Target, ribonuclease VapC from Actinomycetes: MPEAVLDNSAYARIRTTPAVRDAVLEYVGSPLHTLRSVLVQRMEIGVSARDVAEYDAGMSVLAGMPVLPQTDAVVAVAHEMQRALVQRGTHRGPKVVDVVIAATALVHDAEVLHYDADYDLIADAEPRLRTRWVVPRGSVA

Starting binder, a nanobody: EVQLVESGGGLVQTGDSLRLSCAASGSSLIPNLMAWFRQAPGKQRELVARVNVFGATEYADFAKVRFTISRDTAKQTVYLQMSSLRPEDTAVYYCAVDILFVEYWGQGTQVTVSS

Predicted starting complex, target first:
């Protein structure tokens, strides 16, 4: 089954941006598509909560997206991706968290569903990584 | 498209029990919240019970003693076990689920409790 990790750049827009919400709902409306989560992505979402109630609501949504395990292979791929970014001189663009998410997705044969141009930089450095703009770049704020 | 199918309603007598079921389909995501609401003729729709993905439940005061909500994650189904039914429990019972902060509703199932 096709699997994707929903990056926070797309996730955070679900409540504020109808086009993004509709695109994610359409993605999961296909029985062939599954969303997964990554530890650091879950924690990034969690840290943005304003109180415990908002935190619990977010974790309840994420519970429907089973975690992709962060194995030794993920650690190795994350360092390889970072090294490739250094070779290209673009390593200071993407957040460390984005690289870890990308490495986790690659190891588990999942794509990254996002709204963050930094994933284009990572994909340029590691062409095996599958990334997808949740809506066309520039079509929303 | 997300679809909710309620079943288990019907005509029963005071003191009887009923079990309502609602199956959610059309999304690969597990609903983060599943709930039952009811609406009696001439009244506003009201929460009966809800359960989140972790199994935590919330009940309306009238339901706390006589009704039990549960869910089966493998079947994406929520149940409402109703015991010691009374004529005032007569209503259309609606299933509701939340997926990605979007609320979906079933068409409802009629429960009628005769004296």
């Amino acid at each position: 089954m096709p699997e994707a990790v929903l990056d926070n750049s797309a996730y955070a827009r679900i409540r504020t941006t109808p086009a993004v919400r509709d695109a994610v709902l359409e993605y999961v409306g296909s029985p062939l598509h599954t969303l997964r989560s990554v530890l650091v992505q879950r924690m990034e979402i969690g840290v943005s909560a304003r109180d415990v109630a908002e935190y619990d609501a977010g974790m309840s949504v994420l519970a429907g997206m089973p975690v992709l395990p962060q194995t030794d292979a993920v650690v190795a791929v994350a360092h390889e991706m970072q090294r490739a970014l250094v070779q290209r001189g673009t390593h200071r663009g993407p957040k460390v968290v984005d690289v870890v998410i990308a490495a986790t997705a690659l190891v588990h044969d999942a794509e990254v569903l996002h709204y963050d141009a930094d994933y284009d930089l990572i994909a340029d450095a590691e062409p095996r990584l599958r990334t997808r703009w949740v809506v066309p770049r520039g079509s929303v704020a | 498209e997300v679809q909710l199918v309620e079943s288990g309603g019907g005509l029963v007598q005071t003191g009887d029990s009923l079990r309502l079921s609602c199956a959610a389909s059309g999304s690969s995501l597990i609903p983060n919240l599943m709930a039952w609401f009811r609406q009696a003729p001439g009244k506003q729709r009201e929460l009966v019970a809800r359960v989140n993905v972790f199994g935590a439940t919330e009940y309306a005061d009238f339901a706390k003693v006589r009704f039990t909500i549960s869910r089966d994650t493998a079947k994406q189904t929520v149940y409402l076990q109703m015991s010691s039914l009374r004529p005032e429990d007569t209503a259309v019972y609606y299933c509701a689920v939340d997926i990605l902060f979007v609320e979906y509703w079933g068409q409802g199932t009629q429960v009628t409790v005769s004296s």

The site is largely helical. On the target, Tyr11, Ile14, Arg15, Arg21, Val24, Leu25 and Val28 offer a mostly nonpolar surface, followed by a loop from Ser30 to Thr34; another stretch lies between Asp56 and Met65. All three binder CDRs reach the site. Numbering is sequential along each chain and follows no antibody scheme. Nothing here is measured: every structure and outcome is a prediction.

## Variant 1: S28A and N32G

The starting design is the first lead. In its CDR1, Ser28 hydrogen-bonds to the backbone of target Val28 and His33, while Asn32 rests on target Ser60 and Val61, with a backbone hydrogen bond to Ser60. With S28A and N32G, predicted engagement of the target wanes. No reliable pose emerges, and the two mutations' effects cannot be separated.

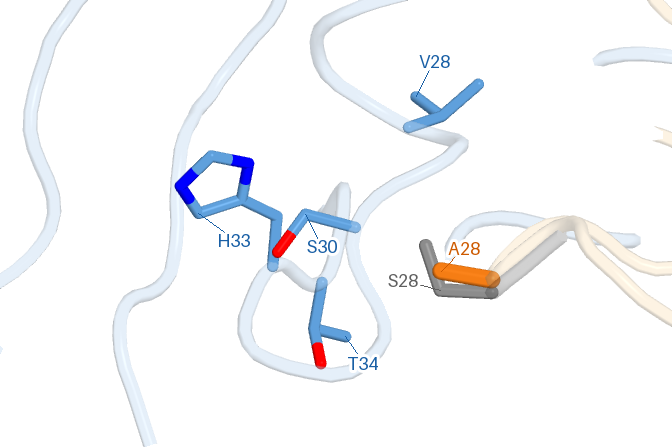
S28A near target Val28, His33 and Thr34, with the old side chain gray, the new one orange and target residues blue. These views use one predicted model apiece and draw its polar contacts as dashes; only those that persist from model to model count as bonds in the text.

## Variant 2: F54G

F54G removes the CDR2 ring that lies against target Met59, Ser60 and Ala63. The predicted effect on binding is unfavorable. The binder cannot be placed with confidence, plausibly because glycine leaves nothing to cover this helical patch.

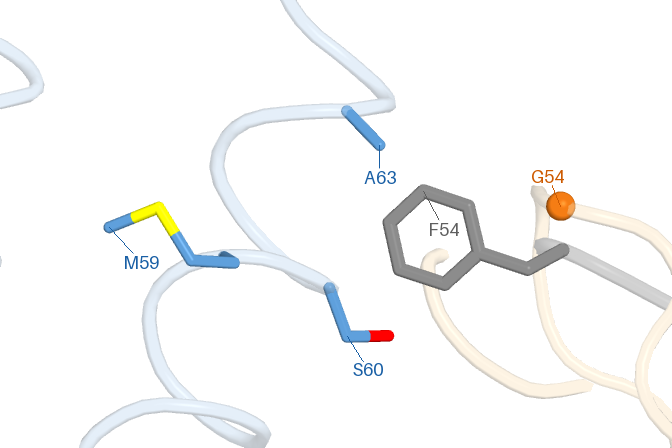
F54G beside target Met59, Ser60 and Ala63.

## Variant 3: Y104F

Y104F takes the hydroxyl off a CDR3 tyrosine that only grazes target Leu25. Predicted affinity moves upward, and this variant becomes the current lead. Phe104 settles against Leu25, and binder Leu29 gains contact with target Met65. A less polar ring probably suits the leucine better.

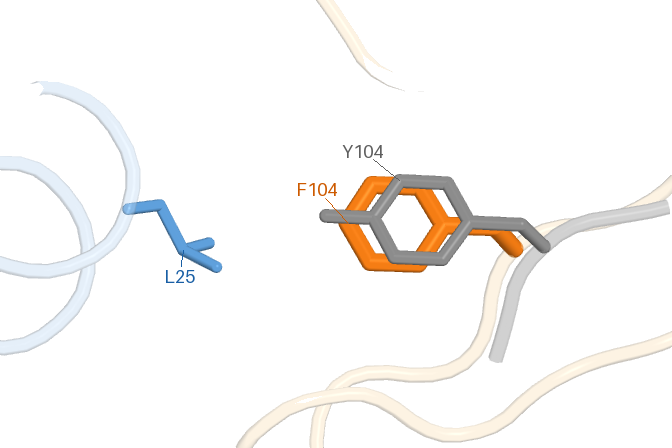
Y104F beside target Leu25.

## Variant 4: S28T

S28T adds a methyl group to the serine that bonds to the backbone of target Val28 and His33. The mutation is predicted to roughly preserve affinity, and the current lead stays. Thr28 keeps those bonds and adds packing against target Pro31 and His33, with no evident benefit.

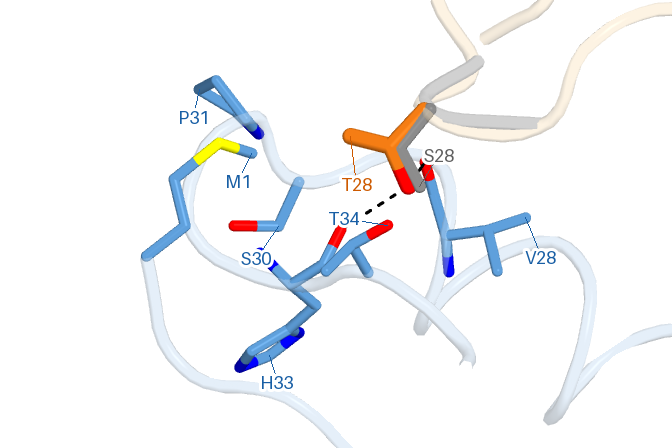
S28T among target Val28, Pro31, His33 and Thr34.

## Variant 5: S27W and S28L

S27W enlarges a serine that just brushes target Val28 and Gly29, and S28L replaces its hydrogen-bonding neighbor. The variant shows poorer predicted binding. Trp27 reaches target Leu25 and Val28, and Leu28 meets target Met1 and Leu32, but the bonds to Val28 and His33 disappear. Binder Leu29 and Leu100 also lose target Met65 and Val24, respectively. The new packing apparently cannot offset these losses.

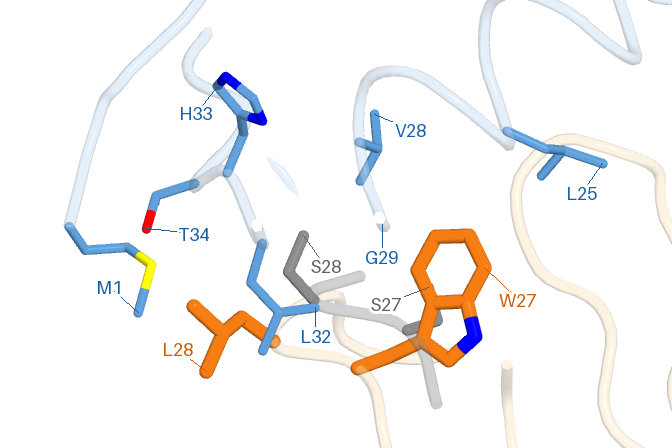
S27W and S28L with target Met1, Leu25, Val28, Leu32 and His33.

## Variant 6: F54I

F54I puts a branched aliphatic side chain in place of the ring on target Met59, Ser60 and Ala63. Modelled engagement weakens. Ile54 finds no lasting contact, which suggests that being hydrophobic is not enough here without suitable reach and shape.

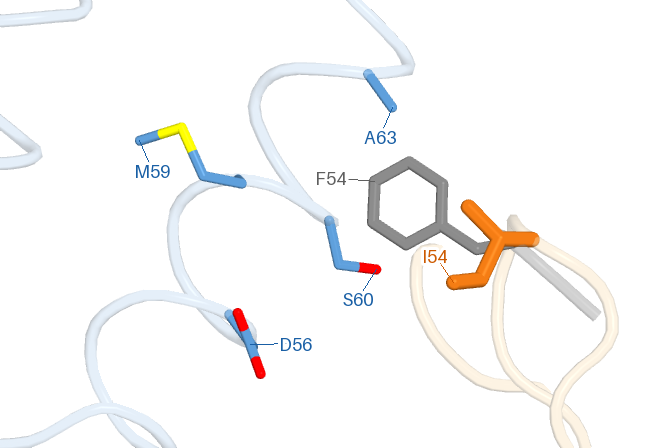
F54I beside target Asp56, Met59, Ser60 and Ala63.

## Variant 7: F54G

F54G again strips the ring from target Met59, Ser60 and Ala63, now in a binder carrying Y104F. The computed verdict on binding is unfavorable. Gly54 makes no stable contact, so lost packing is the likely cause.

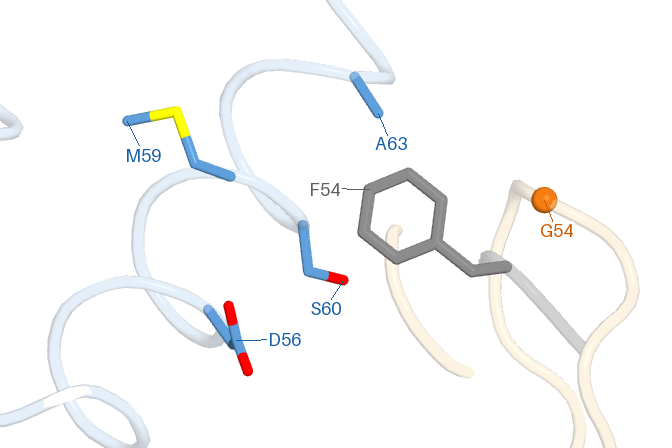
F54G with target Asp56, Met59, Ser60 and Ala63.

## Variant 8: N32E

N32E puts a longer, acidic residue where asparagine touches target Ser60 and Val61 and makes a backbone hydrogen bond to Ser60. Predicted affinity rises, and the mutation joins the current lead. Glu32 keeps the packing but loses the bond and shows no salt bridge, so the contacts do not explain the gain.

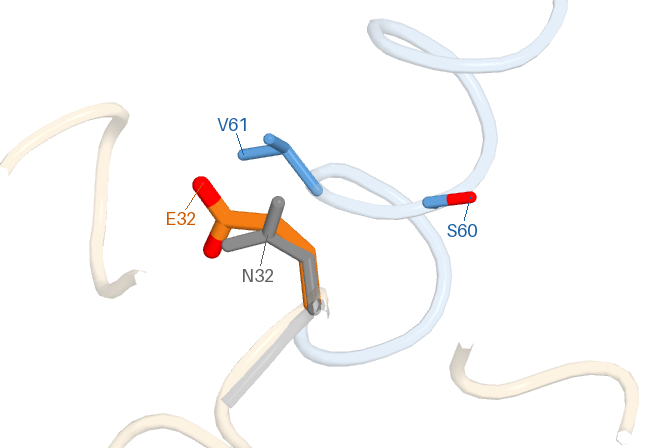
N32E beside target Ser60 and Val61.

## Variant 9: F101D

F101D swaps the CDR3 ring lying among target Tyr11, Arg15 and Val61 for a small carboxylate. Compared with the current lead, it is predicted to reduce affinity. Asp101 forms a salt bridge with Arg15 but gives up the packing. A charge pair, which costs both partners some hydration, is probably worth less here than an aromatic surface.

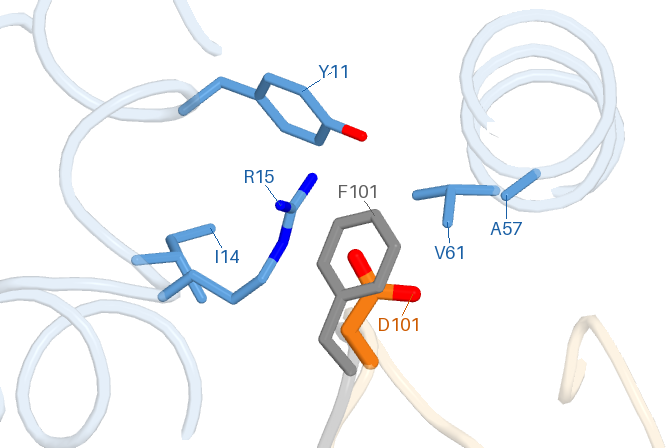
F101D among target Tyr11, Arg15 and Val61.

## Variant 10: L29Y and V102R

L29Y alters a leucine resting on target Val28, Gly64 and Met65, and V102R a valine against target Arg21 and Leu25. The variant shows weaker binding in the prediction. Tyr29 adds packing on target Val61 and a hydrogen bond to its backbone, while Arg102 keeps only Leu25. A bond to the target Val28 backbone passes from binder Ser28 to Ser27, and binder Leu100 trades target Ile14 for Val28. Repulsion between Arg102 and target Arg21 may contribute, though neither mutation is tested alone.

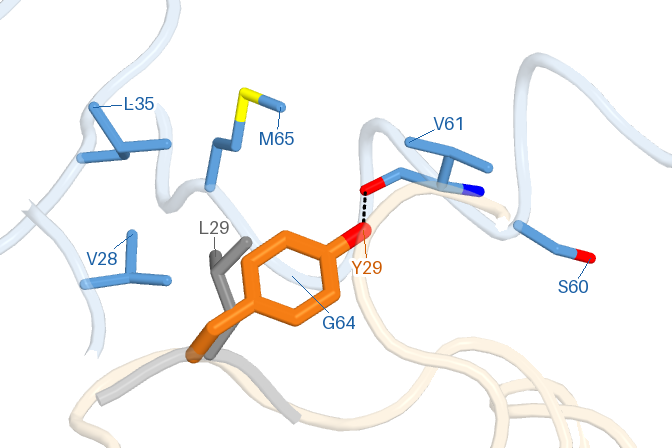
L29Y among target Val28, Val61, Gly64 and Met65.

## Variant 11: S28T and I30N

S28T returns at the serine bonded to target Val28 and His33, alongside I30N at an isoleucine touching target Gly64. Predicted engagement intensifies, and both mutations are carried forward. Thr28 retains the bonds and lies against target Pro31, His33 and Thr34, while Asn30 has no consistent partner. Since S28T alone is about neutral in an earlier lead, the gain may involve I30N or the combination with Glu32.

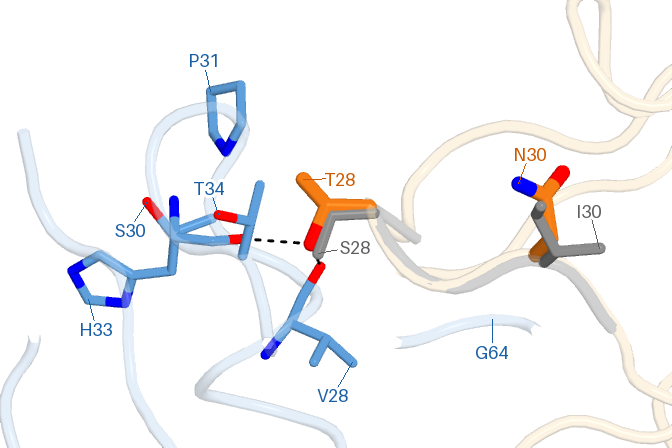
S28T and I30N with target Val28, Pro31, His33, Thr34 and Gly64.

## Variant 12: S27E and I99L

S27E adds charge where serine skims target Val28 and Gly29, and I99L reshapes a CDR3 residue set against target Leu25. Computed affinity moves sharply downward. Glu27 holds no contact, and Leu99 leaves Leu25 and merely grazes target Val61. The pose shifts, and binder Thr28 loses its bonds to target Val28 and its contact with Pro31. That disruption probably accounts for the large drop, but either mutation could trigger it.

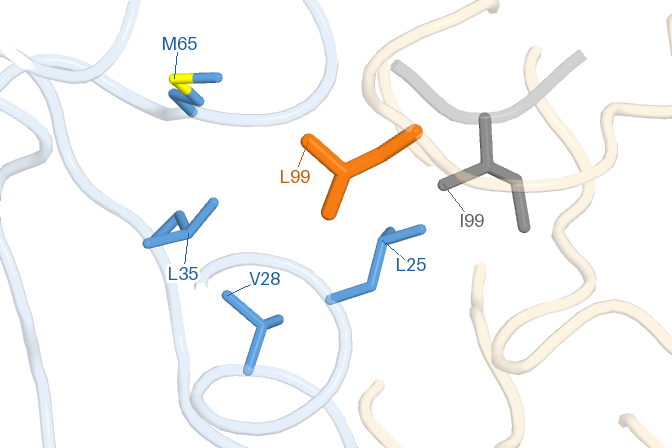
I99L near target Leu25, Val28, Leu35 and Met65.

## Variant 13: L29H and F101Y

L29H replaces the leucine on target Val28, Gly64 and Met65, and F101Y adds a hydroxyl to the ring on target Tyr11, Arg15, Ala57 and Val61. The pair is predicted to leave affinity about the same and is not kept. His29 bonds to the target Val61 backbone and Tyr101 to Tyr11. However, contacts with target Ala57 and Thr34 lapse, and binder Leu100 exchanges target Ile14 and Val24 for Val28. Gains and losses may cancel.

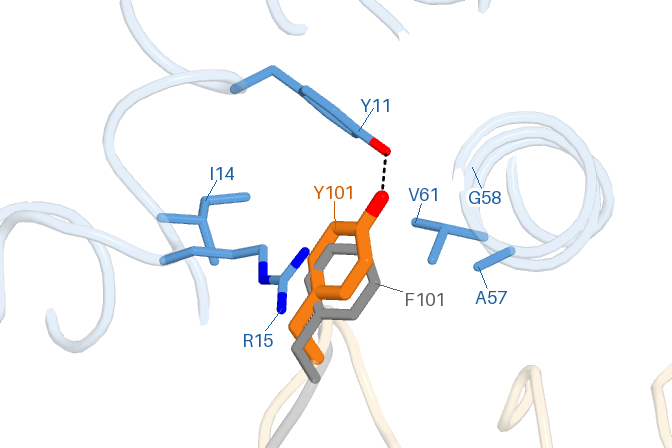
F101Y among target Tyr11, Arg15, Ala57 and Val61.

## Variant 14: V53L and F54L

V53L and F54L change adjacent CDR2 residues that both touch target Ser60 and Ala63, with Phe54 also on Met59. The variant shows better predicted binding and becomes the current lead. Leu53 covers Ser60 and Ala63, and Leu54 covers Met59 and Ser60. Binder Leu53 and Glu32 gain backbone hydrogen bonds to Ser60, and binder Asn52 closes on it too, although Phe104 leaves target Leu25. Together the leucines seem to allow a snugger fit around Ser60.

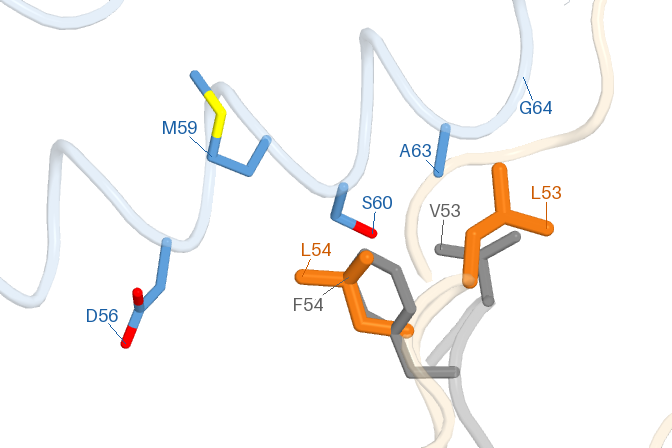
V53L and F54L beside target Met59, Ser60 and Ala63.

## Variant 15: L54Y

L54Y places a phenol ring where leucine meets target Met59 and Ser60. Predicted engagement wanes. Tyr54 bonds to the Met59 backbone and reaches target Ala63, but Ser60 loses its contact with binder Asn52 and its bond with Leu53. The larger ring may hold its neighbors away from the helix.

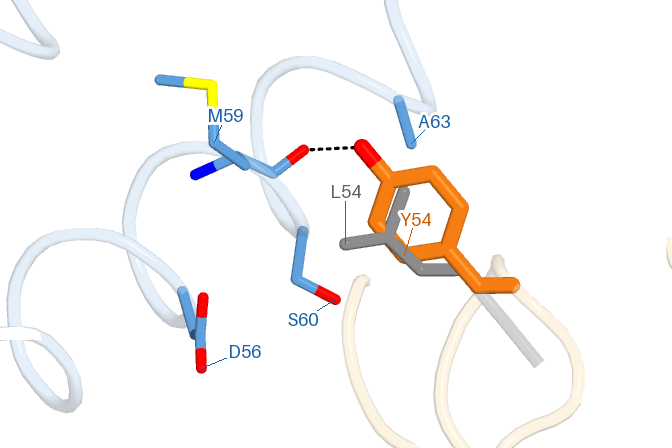
L54Y beside target Asp56, Met59, Ser60 and Ala63.

## Variant 16: L29V and L54F

L29V shortens the side chain on target Val28, Gly64 and Met65, and L54F restores phenylalanine where leucine touches target Met59 and Ser60. The predicted effect on binding is strongly unfavorable. Without a trustworthy pose, contacts offer no explanation. Earlier leads accommodate Phe54, which casts suspicion on Val29 or on a mismatch between Phe54 and binder Leu53.

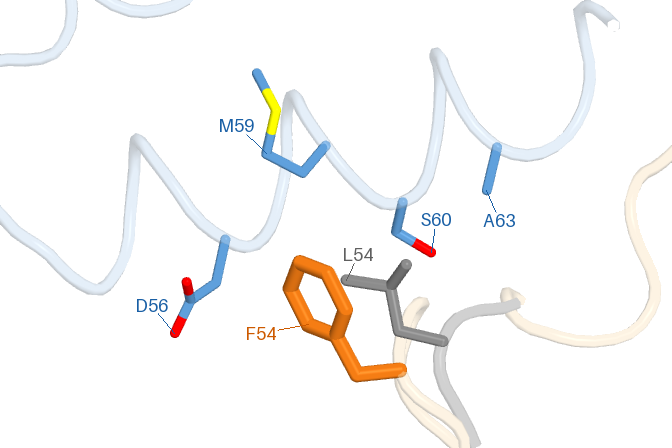
L54F, laid onto the earlier design's pose, with target Asp56, Met59, Ser60 and Ala63.

## The resulting design

The best design overall is variant 14, which carries S28T, I30N, N32E, V53L, F54L and Y104F. It is predicted to bind far better than the start, with a confidently modelled interface.

Its sequence: EVQLVESGGGLVQTGDSLRLSCAASGSTLNPELMAWFRQAPGKQRELVARVNLLGATEYADFAKVRFTISRDTAKQTVYLQMSSLRPEDTAVYYCAVDILFVEFWGQGTQVTVSS

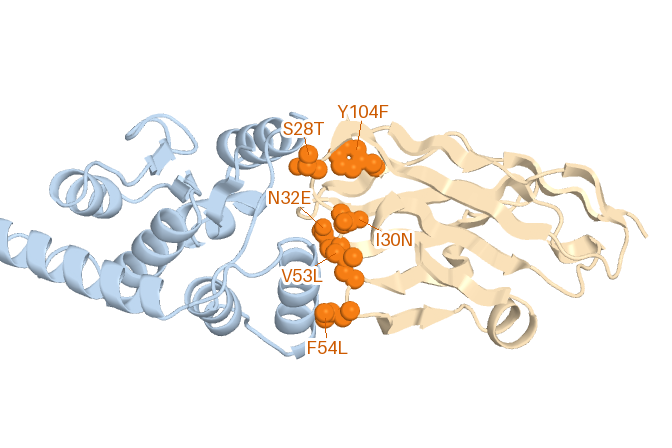
The whole final complex, with the target pale blue, the binder pale orange and side chains that differ from the start as orange spheres.

## What this target wants

In CDR1, the predictions favor a small hydroxyl residue, threonine or serine, at position 28, bonded to the backbone of target Val28 and His33. Leucine at 29 spans target Val28, Gly64 and Met65. Position 30 need not touch the target, and glutamate is preferred to asparagine at 32 for unclear reasons.

In CDR2, they favor paired leucines at 53 and 54, fitted closely around target Ser60. Glycine, isoleucine and tyrosine at 54 each fare worse than the residue they replace.

In CDR3, the favored surface is nonpolar. Binder Ile99, Leu100 and Val102 gather around target Leu25, and an aromatic ring at 101 lies among target Tyr11, Arg15 and Val61. Phenylalanine is preferred to tyrosine at 104, although its Leu25 contact does not persist in the final design.

The predictions argue against aspartate at 101 and, less certainly because the mutations come in pairs, against bulk at 27 and 28, valine at 29, arginine at 102, and S27E with I99L. Across these variants, a new hydrogen bond or salt bridge tends to bring no predicted gain when it displaces established contacts nearby.